Antibody variants against a DUF1491 family protein

The surface this antibody Fv covers on its target, a DUF1491 family protein from Alphaproteobacteria, is made mostly of strands and their adjoining loops. It offers acidic side chains, exposed backbone and a few nonpolar patches. Every structure and every effect on binding described here is computed, and none is measured.

Target sequence: MHDIQAKLLLSVQRALLGAVSSRLRAVTCRWEGVGITLRFVFDGEPADLDFEDAGIVAAEVAADFPAPWTVDEDIARLDYPDDLRPGALALWAFRRKESAMTGNPR

Starting design: VH: EVQLVQSGAEVKKPGESLKISCKGSGYTLSSERIGWVRQMPGKGLEWMGDINLNNSKTYYSEKFKVQVTISADKSISTAYLQWSSLKASDTAMYYCARRAEDNPQRFEYWGQGTLVTVSS VL: DIVMTQTPLSLSVTPGQPASISCRSSQSLQDFNGTNFLHWYLQKPGQSPQLLIYEGSKRAEGVPDRFSGSGSGTDFTLKISRVEAEDVGVYYCMQGFQRPPTFGQGTKVEIK

The two are predicted to dock like this:
């Protein structure tokens, strides 16, 4: 395992403690050069709080990496049961348990 | 298909304000980051800054951060580049550009450009 | 900021002859995965820039195989094996390794 990969995944997973709502389906990440992207995928339309929480997670991850590293968050909607895999970034930091869920109570 | 359509050419006088636009269309992108690139007459390309349309988070080149404002309207997938007081030296072609959703390592999509001419 | 230096700044080429453009960065553009975040664009007269080569050596969709890119780290080369009339324009290298992304000065390619 690449040292940067392990560092990134542990950083994201730590930052997600207390930041995972029931609507958050997945968090995936990658790096390009010294740019990190965190992708948050929600079941249903993301609310203002979801954008705020994602920003806080991104800021916490950024604190673990020195300049000139940058972290950008990306917020997407993809309702259960649509497939997460086509849009996922290479590294999976979080995946909601969905085998027994209907996703939205619609 | 991703397309970036910019507002039309502008002829302005020094001291006037201006806001030009870049509207994205095509398929929905979780990472809608639009960058602005300046090209002065007969010169090369200069990155000015970018904005994430989802949360309006911006990054500016140090050269441009006090000269322009970058903003967005997520509801219409549009980014803006704005001057409060134009100078003759702002005469240039302005492009918007964005990264491909499925291969986000480079600027793959470019607008047609907006020519801004500032002269007395 | 990462400084990108292109040489030459202009080329005048007989049709059918090769052309070569050099791009040097002030620091390595290779990340921890070994990927080089160096991209080549062509701006044809009166047009927007278009991607030719990404990640040092990969051709963008629809780009003819007479275009090739090579190099790594700080030194990169774009080659056109046989220059055609449609290849005229200004070629730019750009680094996407870190913010702010930066461009080389451009190399103007003309047919003589």

Numbering runs sequentially along each chain. Antibody residues are marked heavy or light, and the rest belong to the target. At the start, the heavy chain lies mainly along the strand from Val71 to Ile75, while the light chain covers Trp31 to Val34 and their surroundings. Each candidate is compared with the parent sequence, the best design up to that point.

1. After light Phe97Leu, does the antibody bind more or less avidly? Far less avidly, the prediction says. In CDR-L3, the phenylalanine rests against Gly33 and Val34 and shares a backbone hydrogen bond with Val34. With leucine, no reliable bound arrangement emerges. Leucine is also hydrophobic, so the size or flatness of the ring probably matters.

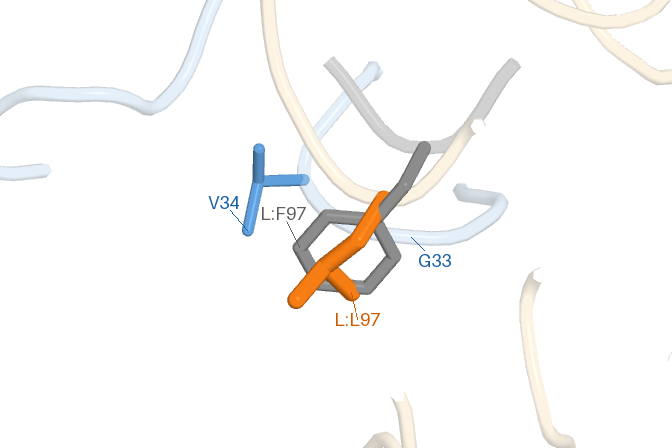
Light Phe97Leu beside Gly33 and Val34, with the old side chain gray, the new one orange and target residues blue. The close-ups each come from a single predicted structure, whose polar contacts are dashed; the text goes by what most predictions agree on, which may be fewer bonds.

2. Does binding survive heavy Asn103Ser intact? Yes, and it is predicted to improve. The asparagine in CDR-H3 has no lasting contact with the target, whereas serine hydrogen-bonds to Glu32. A small hydroxyl seems well placed for that carboxylate, even though the like charge of light Glu55 now lies nearby. This candidate becomes the parent sequence.

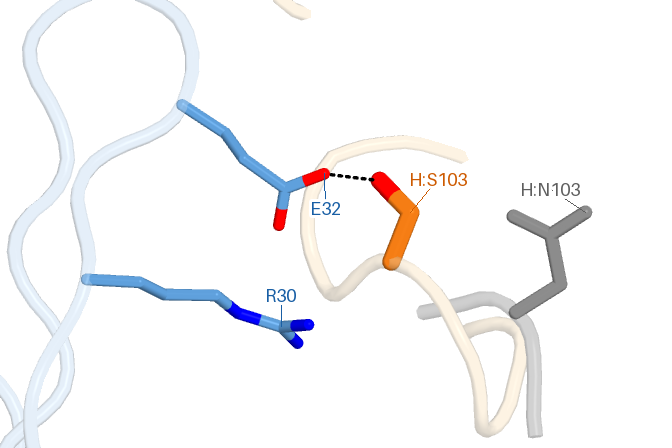
Heavy Asn103Ser near Arg30 and Glu32, with the old binder laid onto the new pose.

3. If light Phe97Tyr were made, would binding suffer? No, it is expected to hold about steady. Tyrosine keeps both the packing against Gly33 and Val34 and the backbone bond. Set beside leucine, it suggests that an aromatic ring is what counts, with the hydroxyl adding little. The parent sequence keeps phenylalanine.

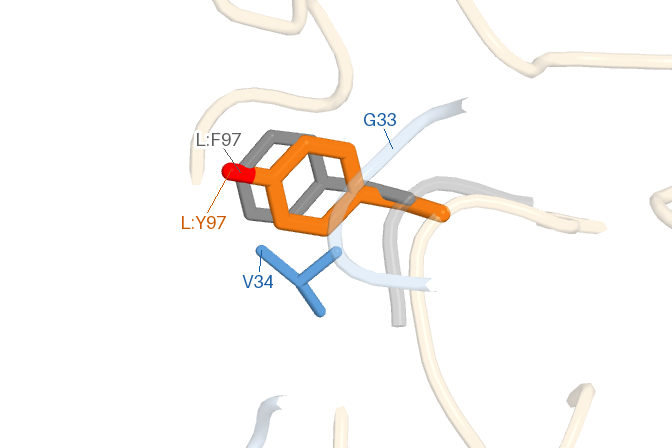
Light Phe97Tyr beside Gly33 and Val34.

4. Is binding tighter or looser after heavy Gln105Ile? Much looser, as modelled. This CDR-H3 glutamine lies against Glu32 and hydrogen-bonds to its backbone. Isoleucine, with no polar group to offer, makes no stable contact. Light Arg99 gains a hydrogen bond to Thr70, but light Asp31 lets go of Gly33 and light Asn33 stops packing against Trp31. The glutamine may therefore help seat the light chain too, and it stays.

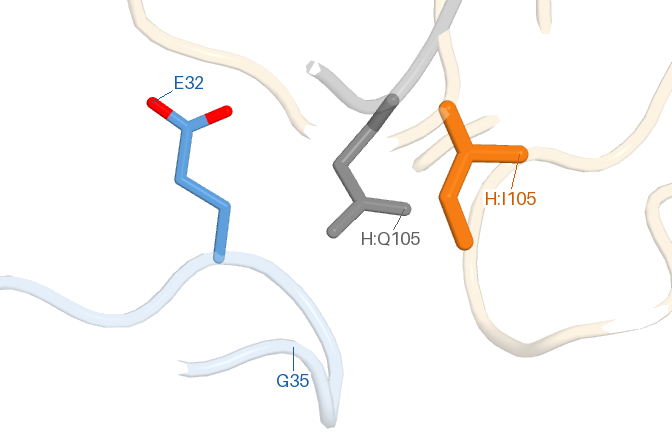
Heavy Gln105Ile with Glu32 and Gly35.

5. Does binding come through heavy Lys57Thr intact? No, it is predicted to weaken. The lysine reaches from CDR-H2 to form a salt bridge with Glu73, while the short, neutral threonine finds no steady partner. A new bridge between heavy Arg99 and Asp74 apparently fails to compensate, and lysine is retained.

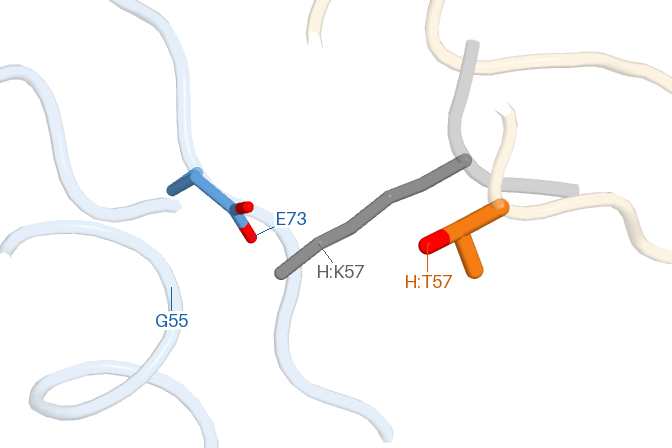
Heavy Lys57Thr with Gly55 and Glu73.

6. Would binding suffer with light Asp31Tyr? Yes, and the computed loss is large. The aspartate in CDR-L1 nestles against Gly33 and hydrogen-bonds to its backbone. The tyrosine candidate cannot be placed on the target with confidence, so there are no new contacts to read. A bulky ring plausibly crowds this close approach. The mutation is dropped.

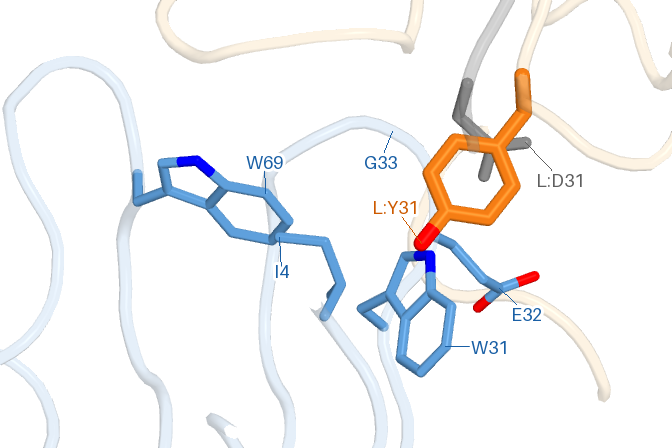
Light Asp31Tyr laid onto the earlier pose, among Ile4, Trp31, Glu32, Gly33 and Trp69.

7. After heavy Asn54Gln, does the antibody bind more or less avidly? More avidly, by prediction. In the current parent sequence, this CDR-H2 asparagine only grazes Phe51 and Ile75. Glutamine packs against Ile75 and hydrogen-bonds to its backbone, presumably because one more methylene supplies the reach. Thr70 also gains packing from heavy Tyr59 and a hydrogen bond from light Arg99. The mutation is carried forward.

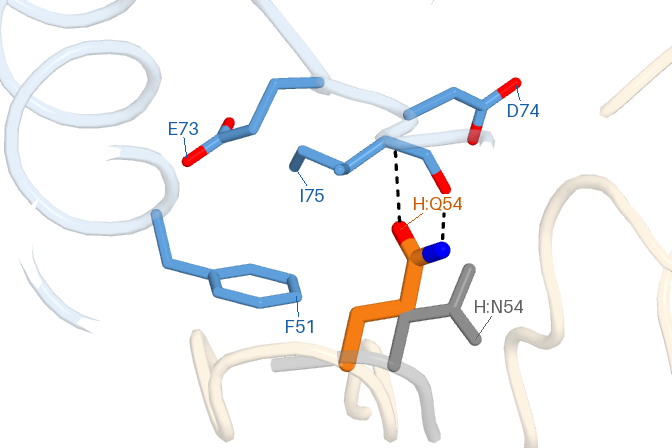
Heavy Asn54Gln with Phe51, Glu73, Asp74 and Ile75.

8. Does binding survive heavy Pro104Asn? Yes, and modelled binding improves. The proline in CDR-H3 merely brushes Glu32 and Thr37. Asparagine hydrogen-bonds to Thr37 and, through its own backbone, to Glu32. Proline has neither a backbone NH nor a polar side chain, which likely explains the gain, although heavy Arg99 now sits near the similarly charged Arg39. This candidate is the new parent sequence.

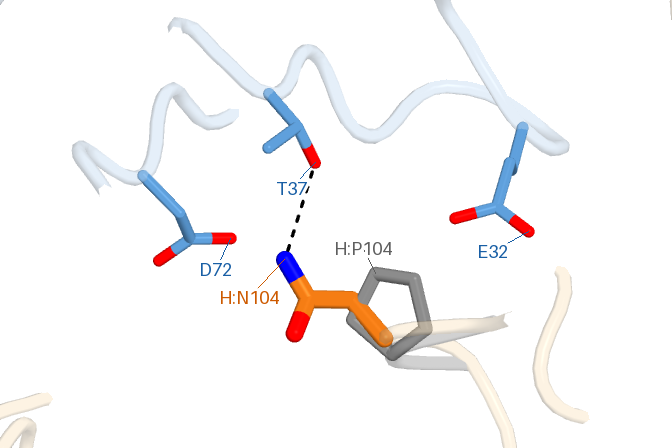
Heavy Pro104Asn with Glu32, Thr37 and Asp72.

9. If light Phe37Leu were made, would binding suffer? No, it is predicted to stay much the same. The CDR-L1 ring covers Glu32 and Gly33, while leucine reaches only Glu32. Heavy Gln105 loses its hold on Glu32, but heavy Asn104 packs there and adds hydrogen bonds to Arg30 and the Gly35 backbone. These shifts may roughly cancel, and phenylalanine remains.

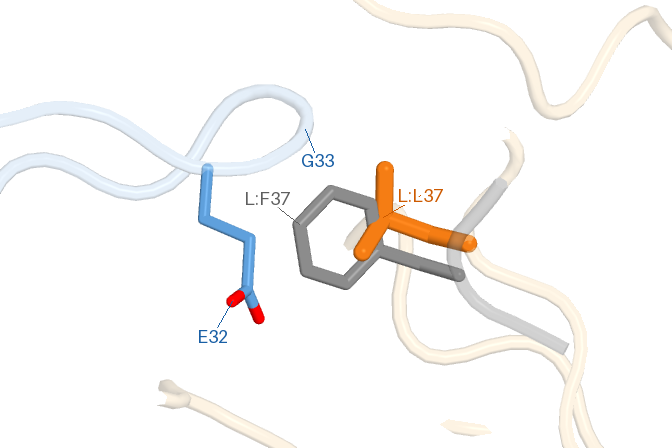
Light Phe37Leu beside Glu32 and Gly33.

10. Does heavy Lys57Glu make binding more or less avid? Far less avid, in the computation. Lysine bonds to the Val71 backbone and pairs with Glu73. Glutamate gives up both and sets a negative charge beside Asp72 and Glu73. Other contacts reshuffle, with heavy Arg99 gaining a bridge to Asp72 and heavy Tyr59 leaving Thr70. Repulsion would explain why reversing the charge costs more than removing it with threonine. Lysine stays.

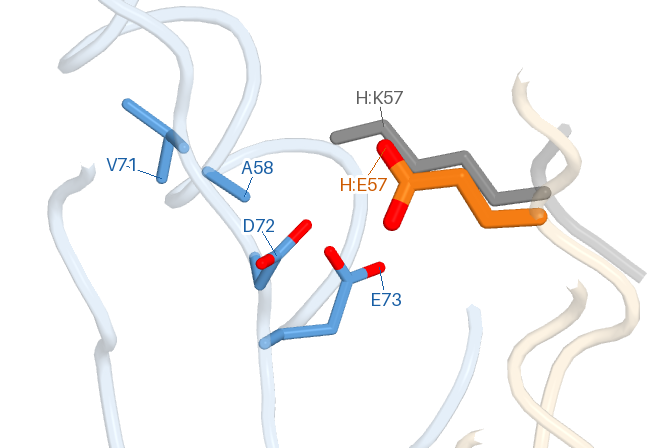
Heavy Lys57Glu with Ala58, Val71, Asp72 and Glu73.

11. Does binding survive heavy Ser30Thr intact? Yes, it is predicted to be about unchanged. The serine in CDR-H1 skims Asp74, and threonine only skims Asp74 and Arg39. An added methyl group seems to matter little at this fringe of the interface. The parent sequence stands.

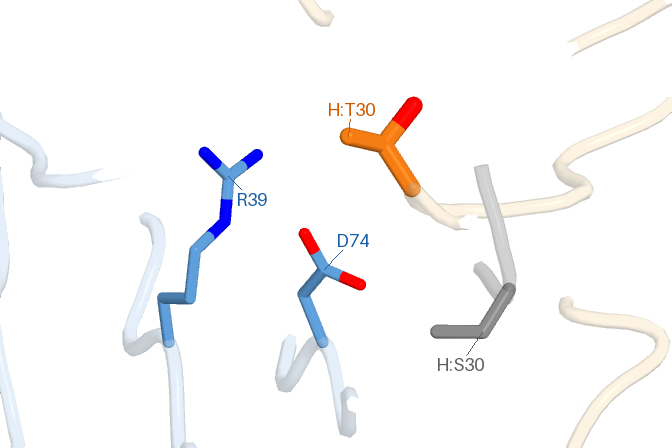
Heavy Ser30Thr near Arg39 and Asp74, with the old binder laid onto the new pose.

12. If heavy Asn52Arg were made, would binding suffer? Yes, it is expected to suffer badly. The CDR-H2 asparagine hydrogen-bonds to the Glu73 backbone. Arginine trades that for a salt bridge with Asp74, while heavy Ser31 loses its packing on Asp74 and light Asn33 its bond to the Trp31 backbone. Complementary charge apparently cannot make up for a long side chain that disturbs the fit. Asparagine is kept.

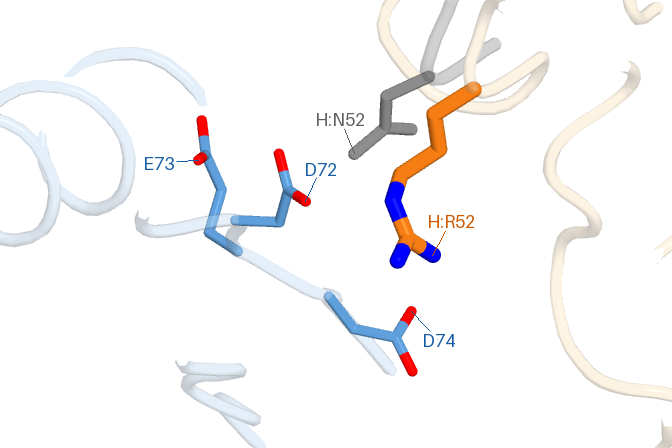
Heavy Asn52Arg along Asp72, Glu73 and Asp74.

13. After heavy Ser103Glu, is binding stronger or weaker? Far weaker, as predicted. Serine hydrogen-bonds to Glu32, whereas the glutamate candidate yields no trustworthy complex. A longer, negative side chain facing that carboxylate is the likely trouble. Of the three residues tried here, the smallest fares best, and it remains in place.

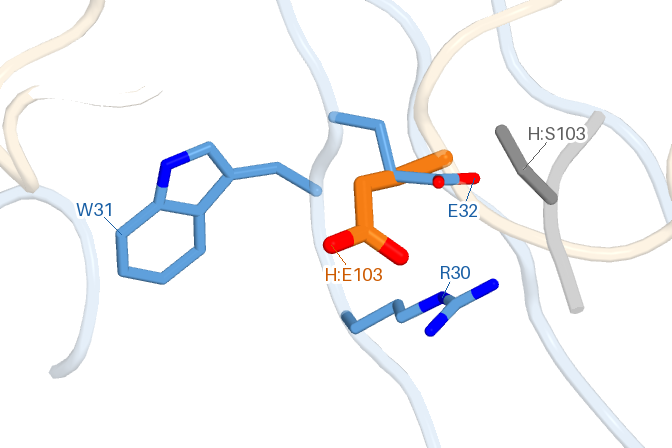
Heavy Ser103Glu laid onto the earlier pose, near Arg30, Trp31 and Glu32.

14. Does binding withstand light Asp31His? No, computed binding weakens. Histidine keeps the bond to the Gly33 backbone, adds one to the Trp31 backbone, and shifts its packing from Gly33 to Trp31 and Glu32. Next door, however, light Phe32 comes away from Ile4 and Trp69. As with tyrosine, a ring may be too bulky here, though the lost negative charge could also matter. Aspartate stays.

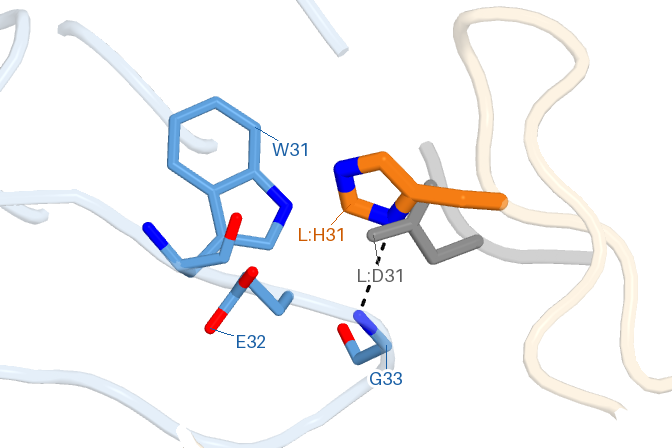
Light Asp31His with Trp31, Glu32 and Gly33.

15. Would binding suffer with heavy Ser31Lys? No, it is predicted to hold roughly level. This CDR-H1 serine leans on Asp74. Lysine forms a salt bridge there but also approaches the positive Arg39, while heavy Arg99 is no longer close to that residue. Attraction and repulsion may offset each other, and the mutation is not adopted.

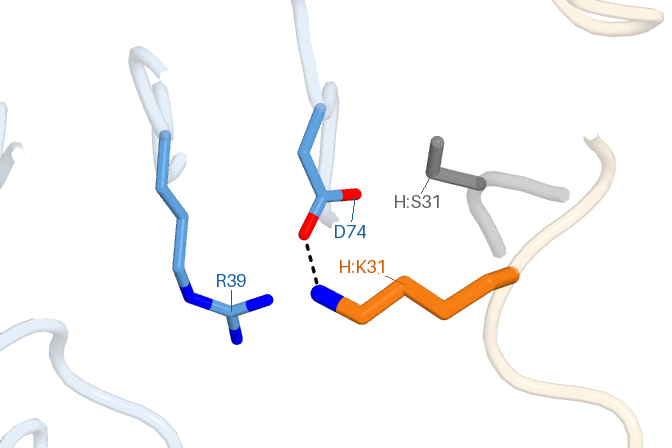
Heavy Ser31Lys near Arg39 and Asp74, with the old binder laid onto the new pose.

The best design overall carries heavy Asn54Gln + Asn103Ser + Pro104Asn. It is predicted to bind far better than the start, and its interface is modelled with confidence.

Final design: VH: EVQLVQSGAEVKKPGESLKISCKGSGYTLSSERIGWVRQMPGKGLEWMGDINLQNSKTYYSEKFKVQVTISADKSISTAYLQWSSLKASDTAMYYCARRAEDSNQRFEYWGQGTLVTVSS VL: DIVMTQTPLSLSVTPGQPASISCRSSQSLQDFNGTNFLHWYLQKPGQSPQLLIYEGSKRAEGVPDRFSGSGSGTDFTLKISRVEAEDVGVYYCMQGFQRPPTFGQGTKVEIK

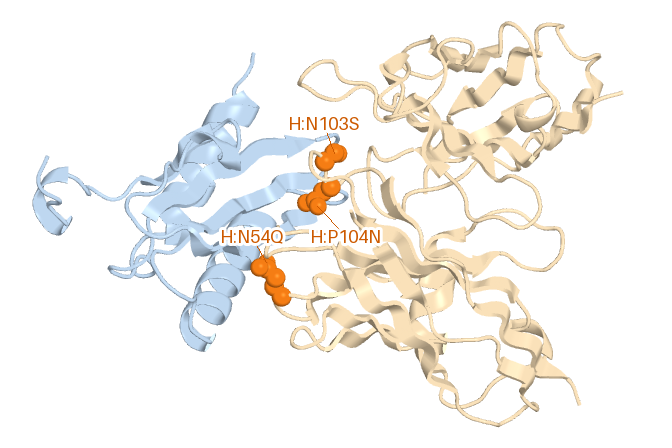
The whole final complex, with the target pale blue, the binder pale orange and the side chains that differ from the start as orange spheres.

What, then, does this target want from a binder? Along the acidic strand, the predictions favor a positive lysine at heavy 57 facing Glu73, a compact amide at heavy 52 for the Glu73 backbone, and a longer amide at heavy 54 to reach Ile75. Heavy Arg33 and light Arg99 also pair with Asp72, though no candidate tests them.

Around Glu32, they favor neutral hydrogen-bonding residues: serine at heavy 103, asparagine at heavy 104 and glutamine at heavy 105. Against the Gly33 loop, they favor an aromatic ring at light 97 and the small aspartate at light 31. Heavy 30, heavy 31 and light 37 each tolerate the one substitution tried.

The predictions disfavor acids at heavy 57 or 103, rings at light 31, and aliphatic replacements at light 97 or heavy 105. They also argue against adding positive charge merely because the surface is acidic, especially where, as at heavy 52, it displaces a hydrogen bond to the target's backbone.